The target was an RNase H type-1 domain-containing protein from Parabacteroides.

Target sequence: MNVTINTDASFNHHHKVGGYAFWITSELGRIRQSGTLKETSDAQDAELKALANAVYVLLNSEFNNGSIEHIYVNSDCKMMFPKISIKSTSVPGKYIAETLNDILRQNTDGCIYGRISFRHVKAHTNNLTKSRSWVNDWCDNEAKKAMRSAVEILKQEMSWKSSPN

Starting minibinder sequence: MPRGKKGFLISAAERRELRKQARKALRDVSDPAVRKEGRKYERRLLTATDILQFAVVVLKHIKSPSIKEKWFKIARKY

In silico complex, binder last:
């Protein structure tokens, strides 16, 4: 069975908060989730954390049933791919690599070599000349919504705490 | 790492408590349009985004300072 993971993240440099979304697909169905990213240092860290969240969910999902043969990872952040390594100094990058290896060991006879493909998806396309997949659009919109909501709540909290009664 | 291992999925018990707190906050809001929109998210409360969307809609309309402070704390967790 093949598993495809699509992820996206959105990051607010001023407030140091992010939003993530992922969509995991297999022949068994789909798993979708979005939420906030806290204590995030930059946009690349946000993208790594989005994928870390996705592989955590995959590990604990009904898709992890002994039949996974290949995992495809789609992202518009190709610069994060070199950071996905068991020797990485990136905490989320190391976690992703370790977790994908663990999933594949549970689903194969321990032969995990060549069973992960990282695929770059273009982020900055002109919608008039090139269409995006529905999955990529959903991830982008949900990550932005989560990040913008977190920023709005922070602004409301700061305003409320600084107000005279 | 996982970041708070279950921080992205809301357990049934956690969801039940969040819905209770959301209904309490909605009873403190007088504007019927805000209550209606807030109830849309209260019925969902499956993801961190649902929790945050509820807070965005409802927080500035909550009259009770203690309920309002509690909802800022809730939103910070997600």
């Amino acid at each position: 069975m093949n598993v495809t993971i699509n992820t996206d993240a959105s990051f607010n440099h001023h407030h140091k908060v992010g939003g993530y979304a992922f969509w995991i697909t297999s022949e068994l169905g789909r798993i979708r989730q979005s939420g906030t990213l806290k204590e995030t240092s930059d946009a690349q860290d946000a993208e790594l954390k989005a994928l870390a969240n996705a592989v955590y969910v995959l590990l604990n999902s009904e898709f992890n049933n002994g039949s996974i043969e290949h995992i495809y990872v789609n992202s518009d952040c190709k610069m994060m791919f070199p950071k996905i390594s068991i020797k990485s100094t990136s905490v989320p990058g190391k976690y992703i690599a370790e977790t994908l290896n663990d999933i594949l060991r549970q689903n194969t006879d321990g032969c995990i070599y060549g069973r992960i493909s990282f695929r770059h998806v273009k982020a900055h396309t002109n919608n008039l000349t090139k269409s995006r997949s529905w999955v990529n659009d959903w991830c982008d919109n949900e990550a932005k919504k989560a990040m913008r909501s977190a920023v709005e709540i922070l602004k409301q909290e700061m305003s409320w705490k600084s107000s005279p009664n | 790492m996982p970041r708070g291992k279950k921080g992205f999925l809301i357990s049934a018990a956690e969801r039940r408590e969040l819905r209770k707190q959301a209904r309490k906050a909605l009873r403190d809001v007088s504007d019927p349009a805000v209550r209606k929109e807030g109830r849309k998210y209260e019925r969902r409360l499956l993801t961190a985004t649902d929790i945050l969307q509820f807070a965005v809609v409802v927080l500035k309309h909550i009259k009770s300072p203690s309920i309002k402070e509690k909802w800022f704390k809730i939103a910070r967790k997600y």

All structures and binding effects described here were predicted from computer models of the interface, and none was measured.

With K68R, in the binder's fourth helix, predicted affinity slipped. Arginine lay against the target's Trp160 just as lysine had, but binder Lys5 lost touch with target Tyr56, and binder Gln53 no longer packed against target Lys145. The edit conserved charge, and the local contact did not explain these distant losses. The starting design remained the current lead.

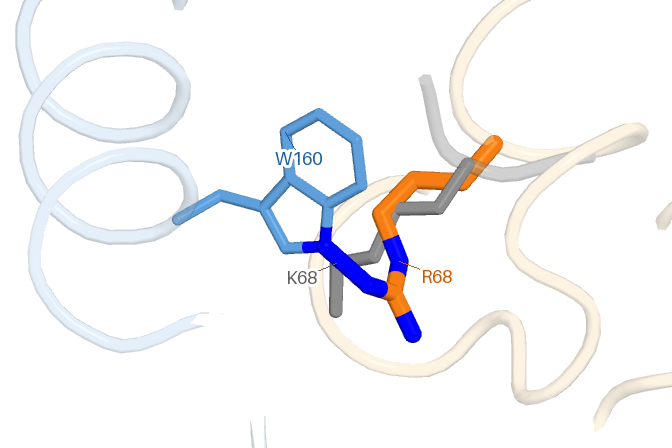
K68R beside target Trp160, with the old side chain in gray, the new one in orange and target residues in blue. Each close-up shows one of several predicted models, with close polar atoms joined by dashes; the text counts only contacts that most of the models share.

Judged against the current lead, P2A with F72L conferred greatly diminished predicted binding. The variant could not be placed reliably on the target. Binder Pro2, in the N-terminal loop, had rested on the target's Tyr56 and Tyr95, while Phe72, in the fourth helix, had spanned its Ile153, Gln156, Glu157 and Trp160. Smaller side chains may have covered these surfaces poorly, though either edit could have been responsible.

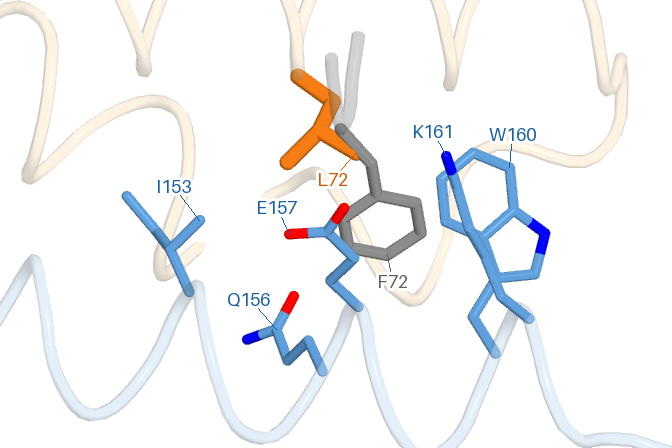
F72L with target Ile153, Gln156, Glu157, Trp160 and Lys161.

The variant carrying D28S and L46R was probably a stronger binder than the current lead, and replaced it. Neither position, in the first helix and a loop respectively, touched the target consistently before or after, so the cause was unclear. The binder shifted: its Gly7 formed a backbone hydrogen bond with target Arg32, its Leu9 met target Val57, and its Thr49 hydrogen-bonded to target Glu142. Meanwhile, its N-terminal loop gave up contacts with the target's Tyr56 and Tyr95.

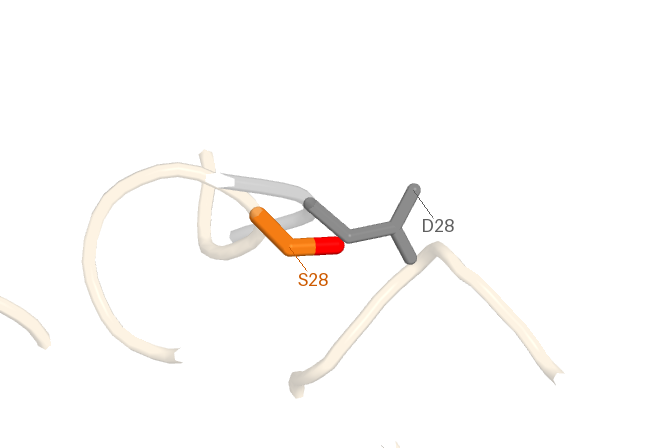
D28S, with no target residue near enough to be drawn.

The computed effect of R46E with K68R was unfavorable for binding. Binder Glu46 made a new salt bridge with target Arg32, and Arg68 stayed on target Trp160. However, the binder moved, losing the bond from its Gly7 to target Arg32, the packing of its Leu52 on target Thr36, and a backbone hydrogen bond between its Lys60 and target Gln156. Since K68R had hurt alone, it may have masked a benefit from the salt bridge.

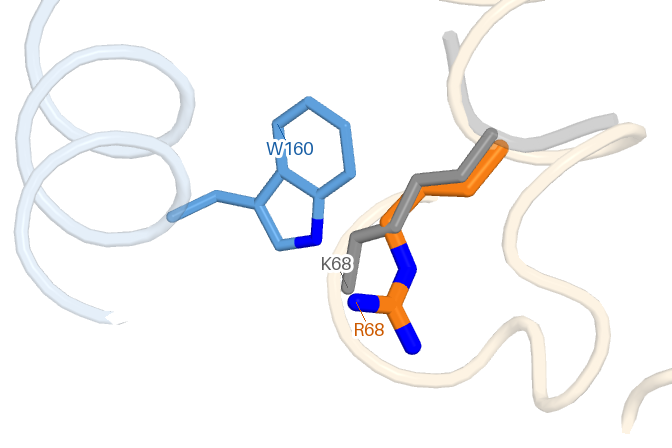
K68R next to target Trp160.

When K68R was combined with K77A, predicted affinity fell steeply. Position 68 still lay against target Trp160, and position 77, near the end of the fourth helix, had no stable contact as either residue. The binder settled differently, with its Phe8 taking the place of Leu9 against the target's Gln33 and Val57, and its Gly7 letting go of target Arg32. The current lead was kept.

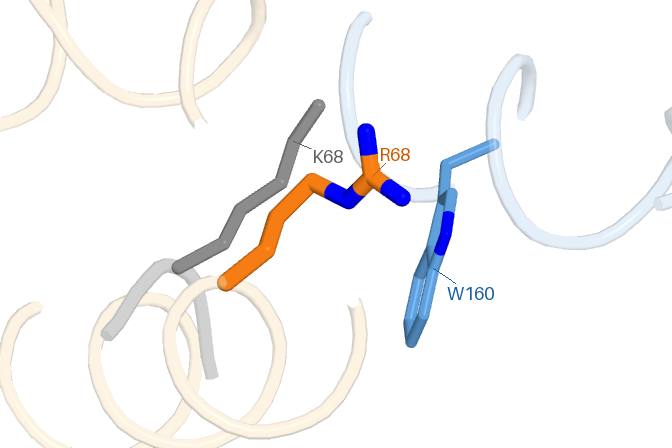
K68R and the target's Trp160.

Relative to the current lead, R46E with K77A conferred greatly improved predicted binding, and both edits were carried forward. Binder Glu46 formed salt bridges with Arg30 and Arg32 on a target strand, where the like-charged Arg46 had found no partner. Ala77 only grazed target Lys38. As the binder shifted, its Phe8 and Thr47 engaged target Gln33, while its Thr49 left target Glu142.

Charge pairing was a plausible reason for the gain, although neither edit was tested alone. Each had fared badly alongside K68R, which pointed to Arg68 as the liability in those pairs.

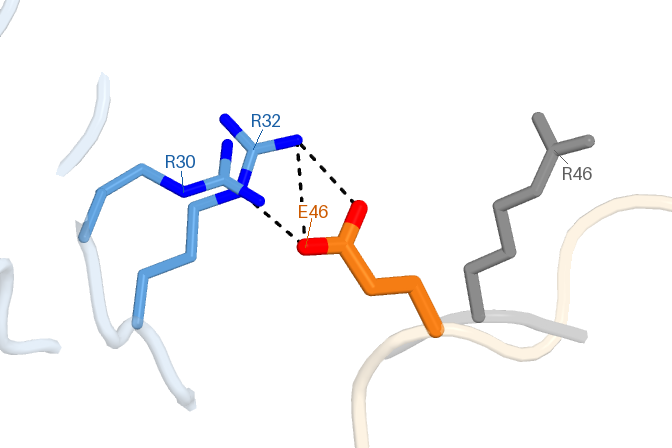
R46E with target Arg30 and Arg32.

The E14P and E46T variant was probably a much weaker binder than the current lead. It yielded no trustworthy bound arrangement. Threonine lacked the negative charge that had paired binder position 46 with the target's Arg30 and Arg32. Binder Glu14 had made no lasting target contact, but proline, which cannot donate a backbone hydrogen bond, could have disturbed the first helix. The two effects could not be separated.

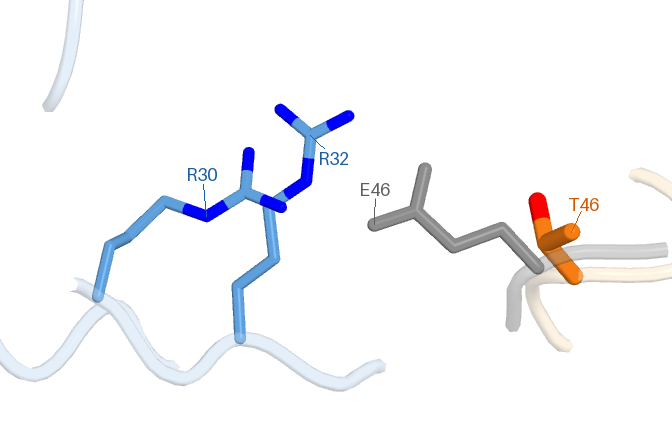
E46T, overlaid on the earlier design's pose, with target Arg30 and Arg32.

The predicted effect of V56T with F72H was strongly unfavorable for binding. Again, the binder's position was left uncertain. Its Val56, in the third helix, had packed against the target's Ser149, Glu152 and Ile153, and its Phe72 had also covered Ile153. Both replacements roughly preserved shape while adding polarity, which may have suited this hydrophobic spot on the target helix poorly.

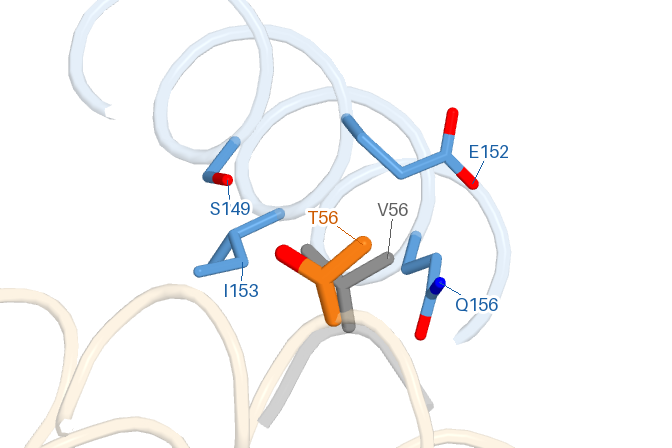
V56T, superimposed on the earlier design's pose, with target Ser149, Glu152, Ile153 and Gln156.

With A55M, in the third helix, modelled affinity declined. Methionine touched target Ile153 as alanine had, but binder Leu59 and Ala75 both lost that residue, and binder Lys60 no longer packed against target Gln156. A new backbone hydrogen bond between binder Thr49 and target Ser34 did not make up for this. The longer side chain probably crowded out its neighbors.

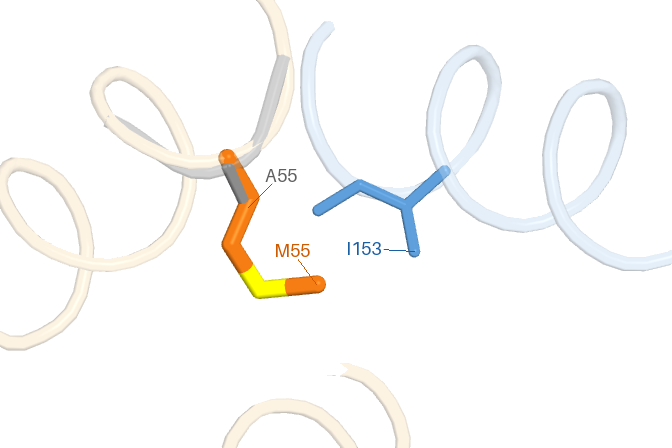
A55M against target Ile153.

Compared with the current lead, P65F conferred sharply diminished predicted binding. Both side chains, early in the fourth helix, merely brushed target Trp160, so the aromatic ring added little. Elsewhere, binder Glu46 lost its salt bridge to target Arg30, and binder Leu59 left target Ile153. Proline may have helped set the start of the helix, but the contacts did not establish that.

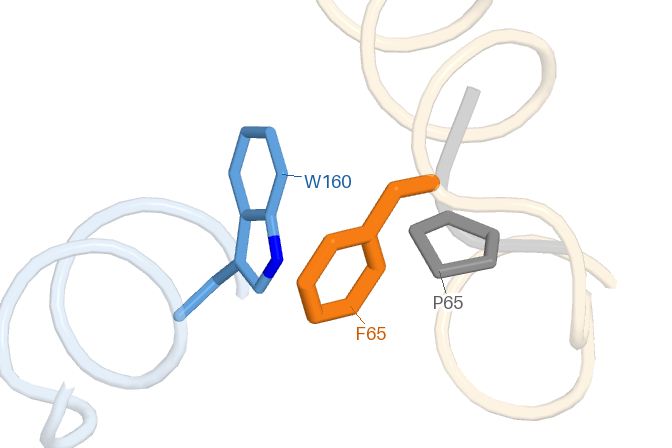
P65F near target Trp160.

The I10L and F72H variant was likely a far weaker binder than the current lead. No dependable model of the complex emerged. Binder Ile10, in the N-terminal loop, had only skimmed target Gln33, whereas Phe72 had made broad contact with the target helix. Histidine at position 72 was therefore the likelier cause, particularly as it had appeared in another poorly placed variant, but it was never tested alone.

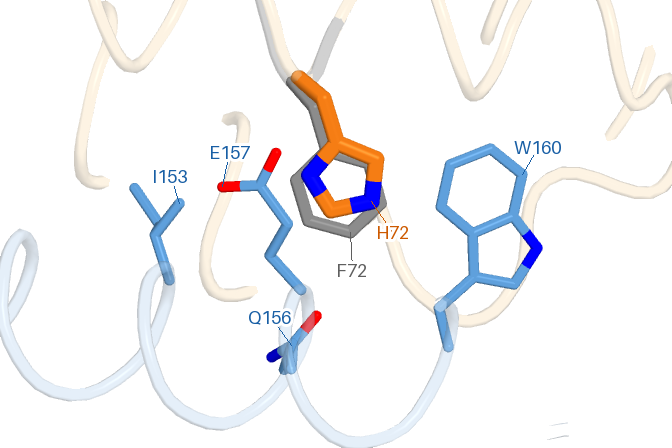
F72H, overlaid on the earlier design's pose, with target Ile153, Gln156, Glu157 and Trp160.

The computed effect of R3K was about neutral for binding, and the current lead stayed unchanged. In the N-terminal loop, binder Arg3 had lacked a regular partner, while Lys3 formed a salt bridge with target Glu39. A salt bridge on a flexible loop can be worth little, because it competes with water and restricts motion.

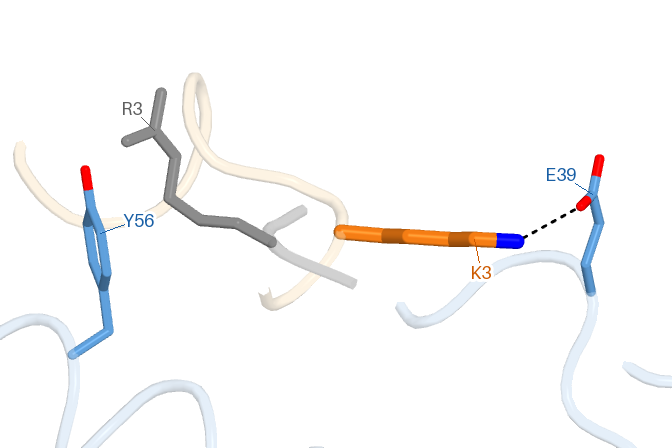
R3K with target Glu39 and Tyr56.

With F8R, predicted affinity climbed, and the edit joined the current lead. This loop position kept its backbone hydrogen bond to target Gln33 but gave up packing on target Tyr56. Nearby, binder Pro2 gained contact with target Asn53, and binder Lys6 hydrogen-bonded to target Thr36 and lay against target Lys38. Arginine made no new contact itself, so the benefit may have come from letting the loop settle differently.

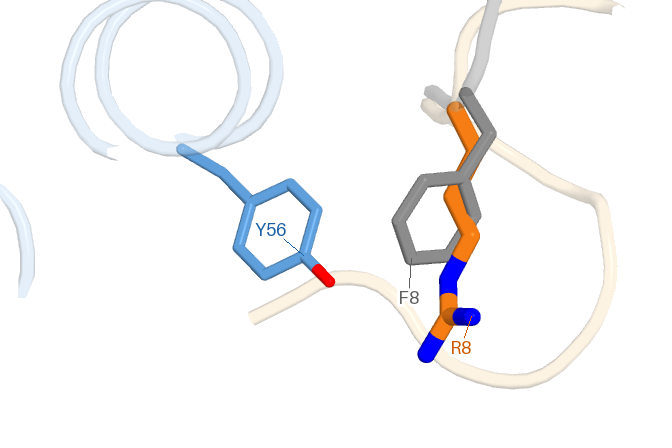
F8R beside target Tyr56.

Set against the current lead, L52V with E69Y conferred much poorer predicted binding. In the third helix, binder Leu52 had reached target Ile153, but the shorter valine met target Ser149 instead. In the fourth, Tyr69 packed on target Trp160, as glutamate had. The newly gained contacts of binder Pro2 and Lys6 also disappeared. Reduced coverage of Ile153 was a plausible cause, though the tyrosine could have contributed.

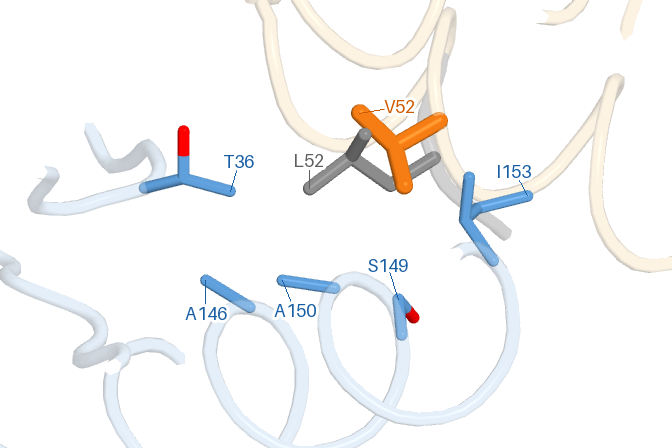
L52V with target Thr36, Ala146, Ser149, Ala150 and Ile153.

The E46R and K68R variant was probably a much weaker binder than the current lead. Reversing the charge at binder position 46 removed the salt bridges to target Arg30 and Arg32, while Arg68 kept the contact with target Trp160. Binder Leu9 also lost target Val57, and binder Thr47 lost target Gln33, despite some gains elsewhere. Both edits may have contributed, given the earlier result for K68R alone.

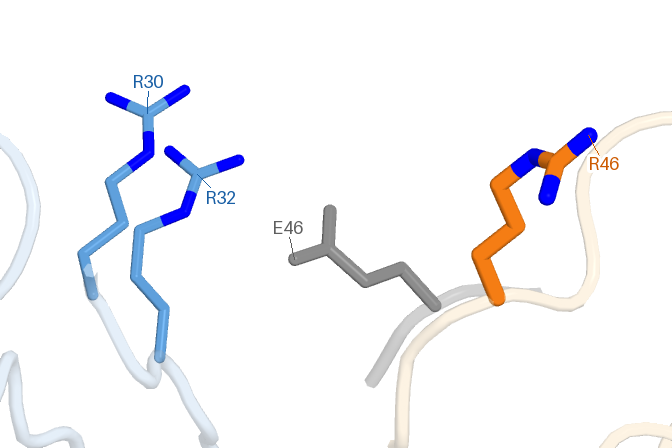
E46R with target Arg30 and Arg32.

The best design overall was the one reached with F8R, carrying D28S, L46E, K77A and F8R relative to the start. It was predicted to bind far better than the starting design, with a confidently modelled interface.

Final minibinder sequence: MPRGKKGRLISAAERRELRKQARKALRSVSDPAVRKEGRKYERRLETATDILQFAVVVLKHIKSPSIKEKWFKIARAY

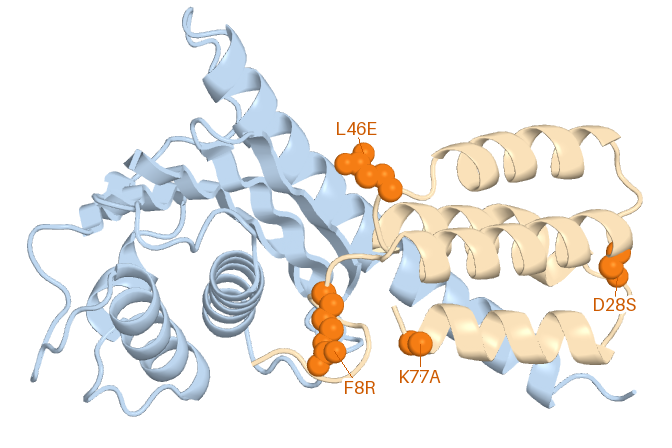
The whole final complex, with the target in pale blue, the binder in pale orange and side chains that differ from the start as orange spheres.

The predictions favored a binder that surrounded the target's Ile153 with closely fitted nonpolar side chains: Leu52, Ala55, Val56, Leu59, Phe72 and Ala75. Phe72 extended that packing to target Trp160, joined by binder Lys68 and Glu69, while binder Arg76 paired with target Glu157. Along the target's strands, the models favored a negative charge at binder position 46, facing Arg30 and Arg32. Backbone hydrogen bonds from binder positions 8, 48, 49 and 78 held the target's Gln33, Ser34 and Thr36, and arginine did better than phenylalanine at position 8.

The clearest things to avoid, each predicted to weaken binding on its own, were methionine at binder position 55, phenylalanine at 65 and arginine at 68. The predictions also argued against shortening Leu52, making Val56 polar, replacing Phe72 with leucine or histidine, or removing the negative charge at 46, although that evidence came only from paired edits.